# Nanobody substitutions at the interface with YoeB

The target is the endoribonuclease YoeB.

Target sequence: MTKLNVNFNYNAWDEYLEWKKEDKKTSKKIDGLIRDCQRHPFTGKGKPEPLKANLSGTWSRKINHKDRMVYSVTATELQIWQLKYHYSK

Starting nanobody: EVQLVESGGGLVQPGGSLRLSCAASRFTFSKHLMYWVRQAPGKGLEWVSEINGDGSDTKYPDSVKGRFTISRDNAKNTLYLQMNSLRPEDTAVYYCAALVVVSESEDDPEYGFYRGQGTLVTVSS

Structure prediction before any mutation:
């Protein structure tokens, strides 16, 4: 069994809890993406794709029209960086 | 394009201190959550610190809490990492990073996770 452990950075954990409190459908979608990603980090649900930016090894999966699960993977961990669109104002 | 330039790395003995700087441009620096991340040889990326836009909220993993301090000067578009009580396991390339929307689409915004070139910190006797 080589299922990845899940690790949220602090911002991502706050966003995870916000989704659970405020939008049950989206929260369940995120849970499904995380479970799928633990088994298949680079294929599967949410159209996983590498980010185009220069921080190599980072990927996204689609949560809804604007929100993405941004993550990276080590040998043992799924690291979740972000779960909610940050409007840049 | 988002531009981030790290500096301040070097060789330091265990117990020593360094201060890293990151000059940011081509995005609204003061409105973005900023990160320091590091990558040791042969290892994956490790998040090291984060700070919110106005600098009022900072967060650290237990591995660096109490030794590292993130700060920002929004007037100078500069992010800092003060590293004290350095240990050999802190040896890594350090990057500042921002996750930024790079395409203005209501229905399918495009994201980029940007970092600079990195600055090498070596902690060794």
């Amino acid at each position: 069994m080589t299922k990845l452990n899940v690790n949220f950075n602090y911002n991502a954990w706050d966003e995870y809890l916000e989704w659970k409190k405020e939008d049950k459908k989206t929260s369940k979608k995120i849970d499904g993406l995380i479970r799928d990603c633990q088994r298949h980090p680079f294929t599967g649900k949410g159209k996983p794709e590498p980010l185009k930016a220069n921080l190599s090894g980072t990927w996204s999966r689609k949560i809804n029209h604007k929100d993405r699960m941004v993550y990276s993977v080590t040998a043992t961990e799924l690291q979740i960086w972000q779960l909610k669109y940050h409007y840049s104002k | 394009e988002v531009q981030l330039v790290e500096s301040g790395g070097g060789l330091v003995q265990p117990g020593g201190s360094l201060r890293l700087s990151c000059a940011a441009s081509r995005f609204t620096f003061s409105k973005h959550l900023m990160y320091w991340v590091r990558q040791a040889p042969g290892k994956g990326l490790e998040w090291v610190s984060e700070i919110n836009g106005d600098g009022s909220d900072t967060k650290y993993p237990d591995s660096v809490k109490g030794r590292f301090t993130i700060s920002r000067d929004n007037a100078k578009n500069t992010l800092y990492l003060q590293m004290n009580s350095l240990r050999p396991e802190d040896t890594a390339v350090y990057y500042c990073a921002a996750l930024v929307v790079v395409s203005e689409s209501e229905d399918d915004p495009e994201y980029g996770f940007y970092r600079g070139q990195g600055t090498l910190v070596t902690v060794s006797s």

All structures and changes in binding described here are computed predictions, not laboratory measurements.

1. P109E/F113G, in CDR3, is predicted to stabilize the complex and becomes the running best. F113 lies against target L51, L55, T58, V70 and W81, with a backbone hydrogen bond to L55. Glycine gives up that packing but bonds to the backbones of target K52, N54 and L55, perhaps because the main chain can now approach more closely. E109 keeps proline's contact with target K66, loses Y85 and adds a backbone hydrogen bond to R68. Either substitution could account for the gain.

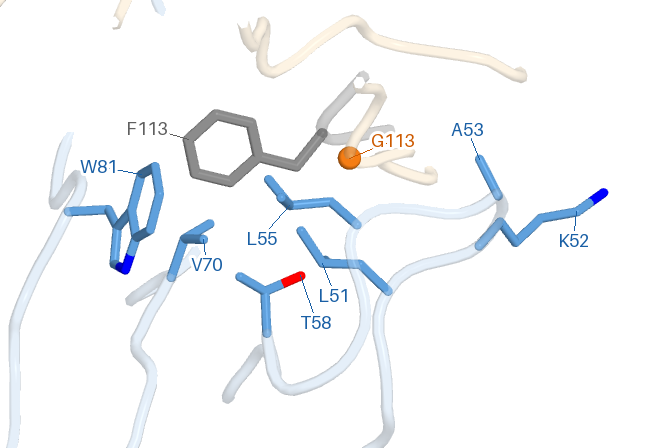
F113G beside target L51, K52, L55 and W81, with the old side chain gray, the new residue orange and the target blue. Here and below, any dashes link polar atoms that lie close in one sampled model; the text counts only contacts that most of the models share.

2. V101I/G112S/G113M is predicted to be very damaging. No reliable pose emerges, so the new contacts are unknown. In the running best, V101 rests on target Y85 and the two glycines run alongside the target loop from L51 to L55, where added side chains may not fit.

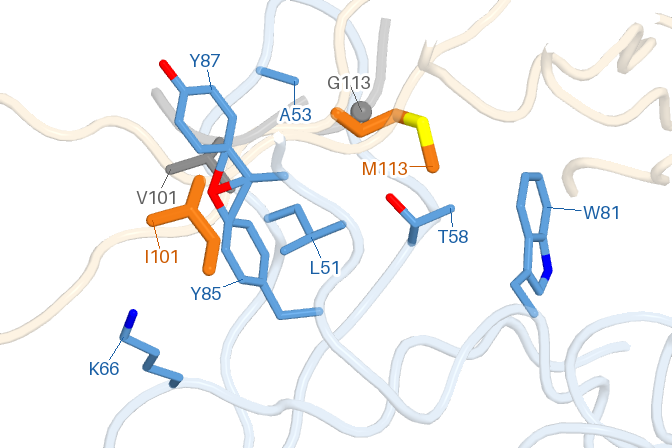
G113M and V101I with target L51, W81 and Y85.

3. K59Y/E109D/G113F is computed to be strongly unfavorable. In CDR2, Y59 still touches target Y10 but cannot replace lysine's salt bridge to D14. D109 keeps the backbone bond to target R68. F113 regains packing on target L51, L55 and T58 at the expense of glycine's backbone bonds. Both polar losses plausibly contribute.

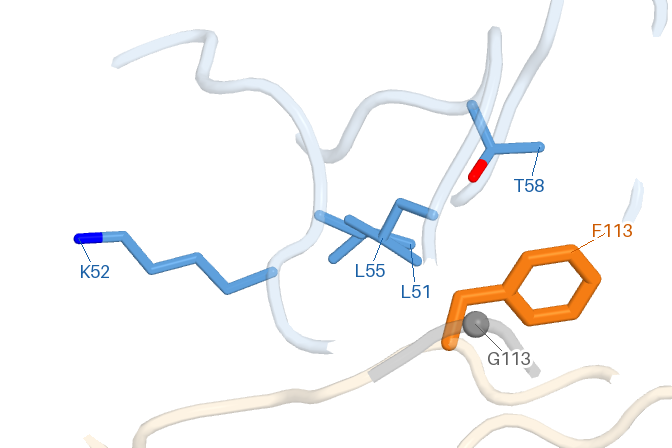
G113F with target L51, K52, L55 and T58.

4. V101P/G112I/G113F is predicted to bind far worse than the running best, and cannot be placed on the target with confidence. Proline constrains the backbone beside target Y85, while bulky residues replace both flexible glycines, so CDR3 may be unable to adopt its bound shape.

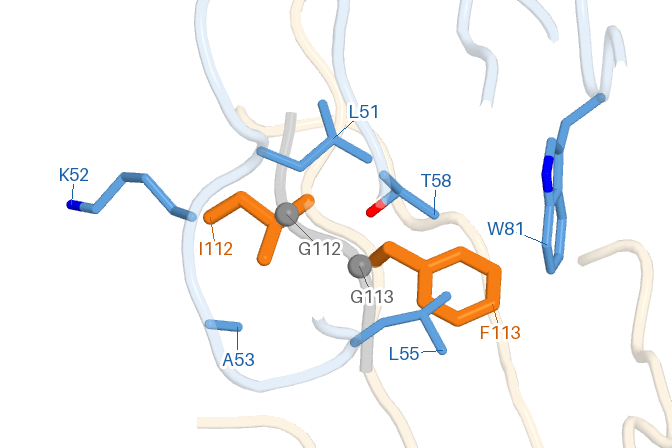
G113F and G112I, overlaid on the earlier pose, near target L51, K52 and L55.

5. For K31D/L33E/E109D, the predicted effect is negative. In CDR1, K31 and L33 only graze the target, whereas D31 meets target S88 and E33 hydrogen-bonds to target N11. D109 adds a salt bridge to target K66 and a backbone bond to H65. Although framework W47 loses target I80, the contacts do not readily explain the result.

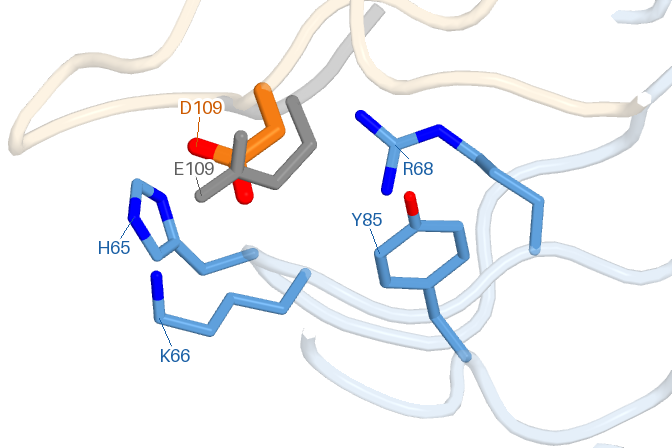
E109D with target H65, K66, R68 and Y85.

6. L33F/L99W/G112P is predicted to destabilize the complex severely, leaving no dependable pose. In the running best, L99 of CDR3 fits against target V70 and Q82, a space that may be too small for tryptophan. Proline at binder position 112 could also distort the loop.

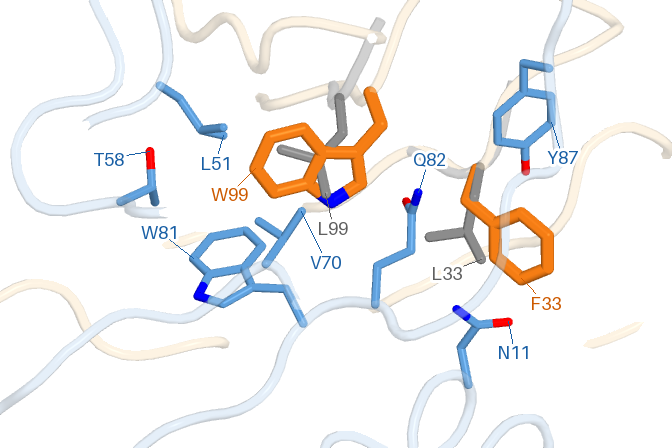
L99W and L33F, overlaid on the earlier pose, near target N11, V70, W81 and Q82.

7. L33F/G112T is computed to be highly unfavorable, again without a reliable pose. The original residues make little contact: L33 brushes target N11, and G112 brushes target L51 and K52. Glycine may matter for the backbone angles it permits, though the larger ring in CDR1 could share the blame.

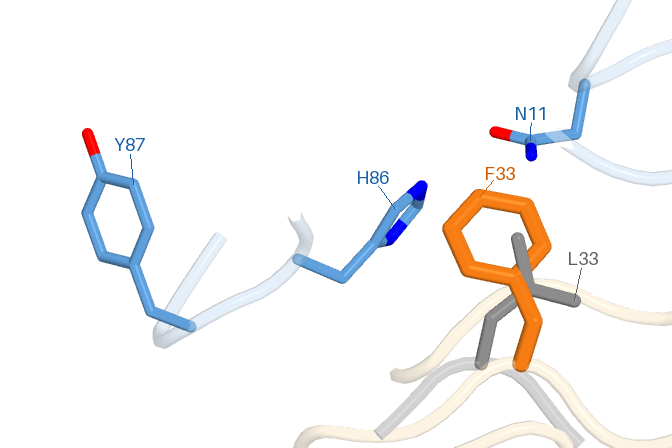
L33F with target N11, H86 and Y87.

8. E50K/E109M/Y111L has a strongly negative predicted effect, and its binding geometry is uncertain. The mutant reverses the charge of CDR2 residue E50, which hydrogen-bonds to target N9 and N11. It also removes the tyrosine that packs against target R68 and Y85 and bonds to the backbone of K66. These changes cannot be separated from that of E109M.

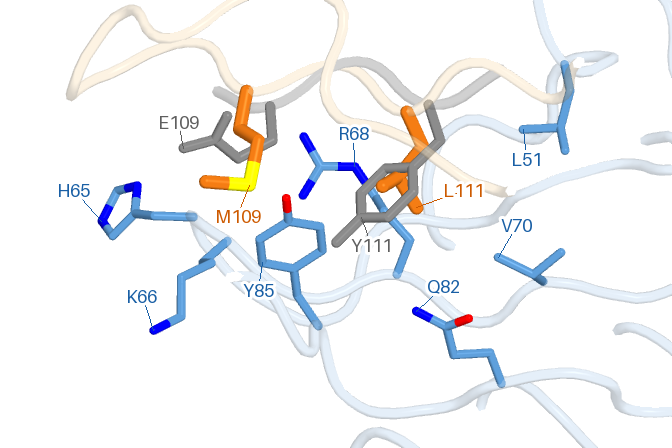
Y111L and E109M with target K66, R68 and Y85.

9. E110D/Y114H is predicted to be very damaging, and no trustworthy pose is found. In the running best, E110 only skims target K52, and Y114 covers target A53. Such modest contacts do not explain so large a loss, although both residues flank the CDR3 stretch that pairs with the target backbone.

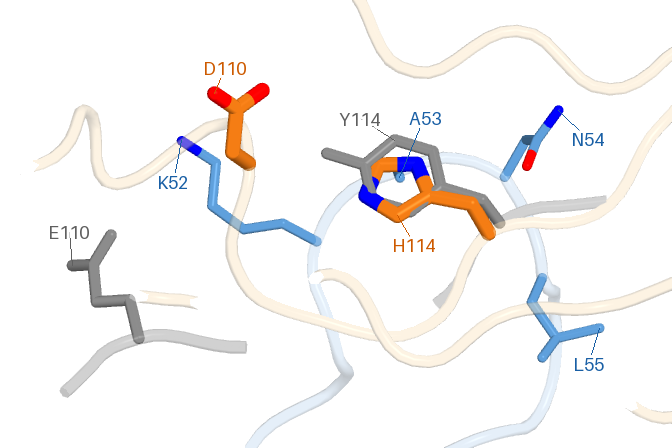
E110D and Y114H, overlaid on the earlier pose, beside target K52, A53, N54 and L55.

10. E50V/V101L/Y111M is predicted to be highly advantageous and becomes the running best. V50 gives up glutamate's hydrogen bonds but still rests on target N11. L101 keeps target Y85, adds a backbone hydrogen bond to it and reaches K66. M111 loses tyrosine's bond to target K66, retains K52, R68 and Y85, and gains L51 and V70. In CDR1, T28 now meets target Y87 and H32 hydrogen-bonds to target Y85. Flexible methionine may fit the hydrophobic patch better than a rigid ring, but no substitution is tested alone.

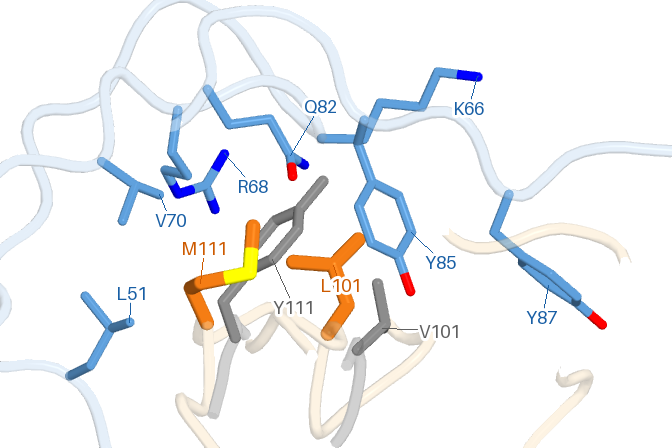
Y111M and V101L with target L51, K66, R68, V70 and Y85.

11. G113R/Y114F is predicted to bind much worse than the new running best and yields no reliable pose. Phenylalanine preserves the ring that lies on target A53, so arginine is the likelier cause: it puts a long, charged side chain beside hydrophobic target L51 and L55.

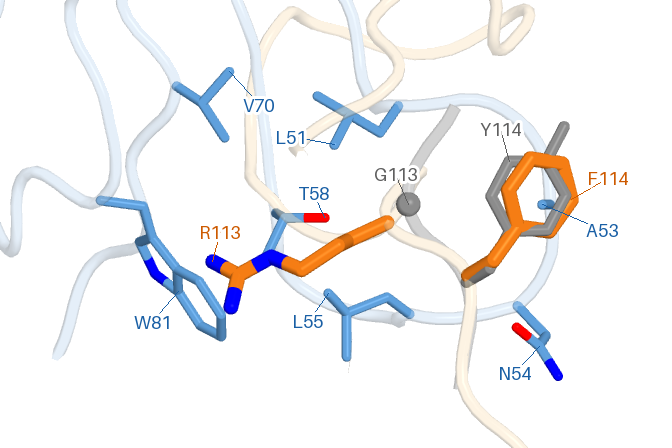
G113R and Y114F, overlaid on the earlier pose, near target L51, A53, L55 and W81.

12. V100A/G113V is predicted to destabilize the complex greatly. A100 makes a backbone bond to target Y85, which valine hardly reaches, but V113 exchanges glycine's backbone bonds for packing on target A53 and L55. The nanobody shifts, with CDR1 gaining target H86 and losing contacts to Y85 and Y87. A branched side chain at position 113 may push the paired backbones apart.

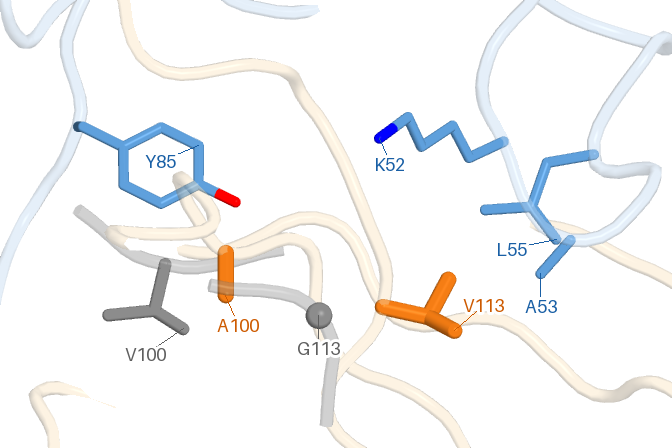
G113V and V100A near target A53, L55 and Y85, with the old binder overlaid on the new pose.

13. K31S/M111Y/G113M is computed to be strongly unfavorable. Binder residue 31 moves from target Y87 to S88. Y111 recovers its bond to target K66 but loses L51, V70 and the backbone bond to K52. M113 packs against target L51, L55 and W81, keeping a backbone bond only to L55. The added packing apparently does not repay these losses.

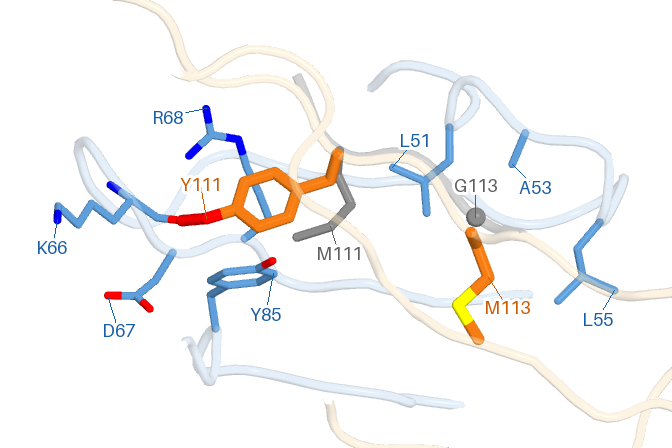
M111Y and G113M with target L51, L55, K66, R68 and Y85.

14. The predicted effect of L33H/Y35T, in CDR1, is strongly negative. L33 now contacts target N11, Q82 and H86, whereas histidine touches Y10 and N11. T35 still meets target W81 but lacks tyrosine's hydrogen bonds to the W81 backbone and Q82, probably because it is too short. Binder T28, H32 and W47 lose contacts too.

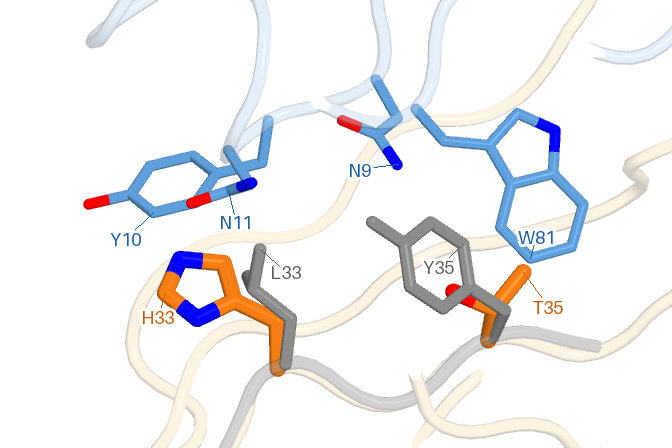
L33H and Y35T near target Y10, N11 and W81, with the old binder overlaid on the new pose.

15. E109D/G113M is predicted to bind far worse. D109 keeps its bond to target R68 and adds bonds to H65. M113 packs against target L51, L55, T58 and W81, retaining backbone bonds to K52 and L55 but not N54. Framework W47 gains target Y10 while losing F8, Q79 and I80, which suggests that the CDR3 changes disturb packing elsewhere.

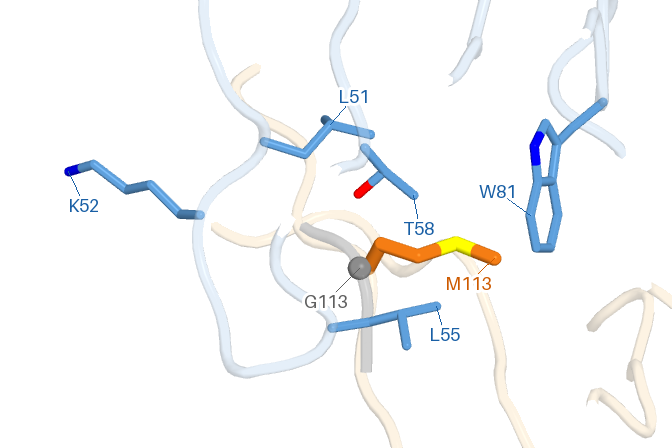
G113M with target L51, K52, L55, T58 and W81.

16. L101P/G112T is predicted to be severely damaging, with no dependable pose. Proline lacks both an amide hydrogen and leucine's reach, which could cost the contacts with target K66 and Y85. Threonine may restrict the binder backbone beside target K52.

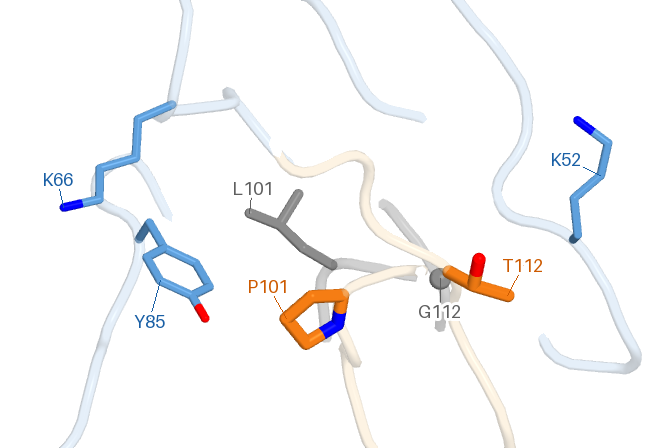
L101P and G112T with target K52, K66 and Y85.

The best design overall is mutant 10, which carries E50V/V101L/P109E/Y111M/F113G and is predicted to bind far better than the starting nanobody, with a confidently modelled interface.

Final sequence: EVQLVESGGGLVQPGGSLRLSCAASRFTFSKHLMYWVRQAPGKGLEWVSVINGDGSDTKYPDSVKGRFTISRDNAKNTLYLQMNSLRPEDTAVYYCAALVLVSESEDDEEMGGYRGQGTLVTVSS

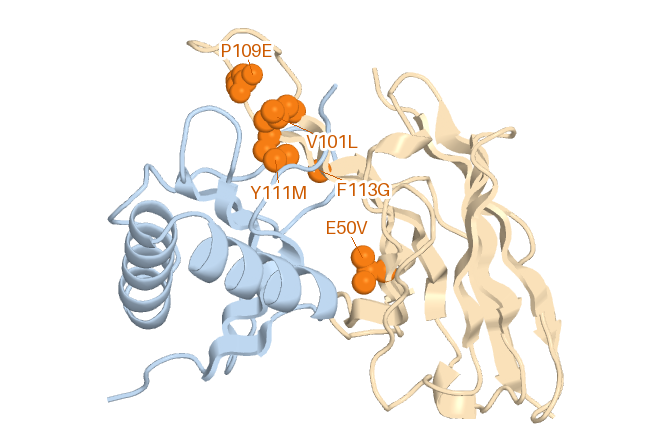
The final complex, with the target pale blue, the binder pale orange and side chains that differ from the start as orange spheres.

Against YoeB, the predictions favor a CDR3 whose backbone pairs with target K52, N54 and L55, with glycine at binder positions 112 and 113. They also favor flexible hydrophobic side chains nearby: M111 against target L51, R68, V70 and Y85, L101 against target K66 and Y85, and L99 against target V70, W81 and Q82. E109 contributes through its backbone, and E110 forms a salt bridge with target K52.

Outside CDR3, the favored design has aromatic Y35 and W47 around target W81, aliphatic L33 and V50 on target N11, a hydrogen-bonding H32 at target Y85, and a positive K59 opposite target D14.

The predictions argue against side chains at binder positions 112 and 113, even where they add packing, and more tentatively against proline at 101 or a short residue at 35. Every mutant combines substitutions, so these preferences for single positions remain inferences.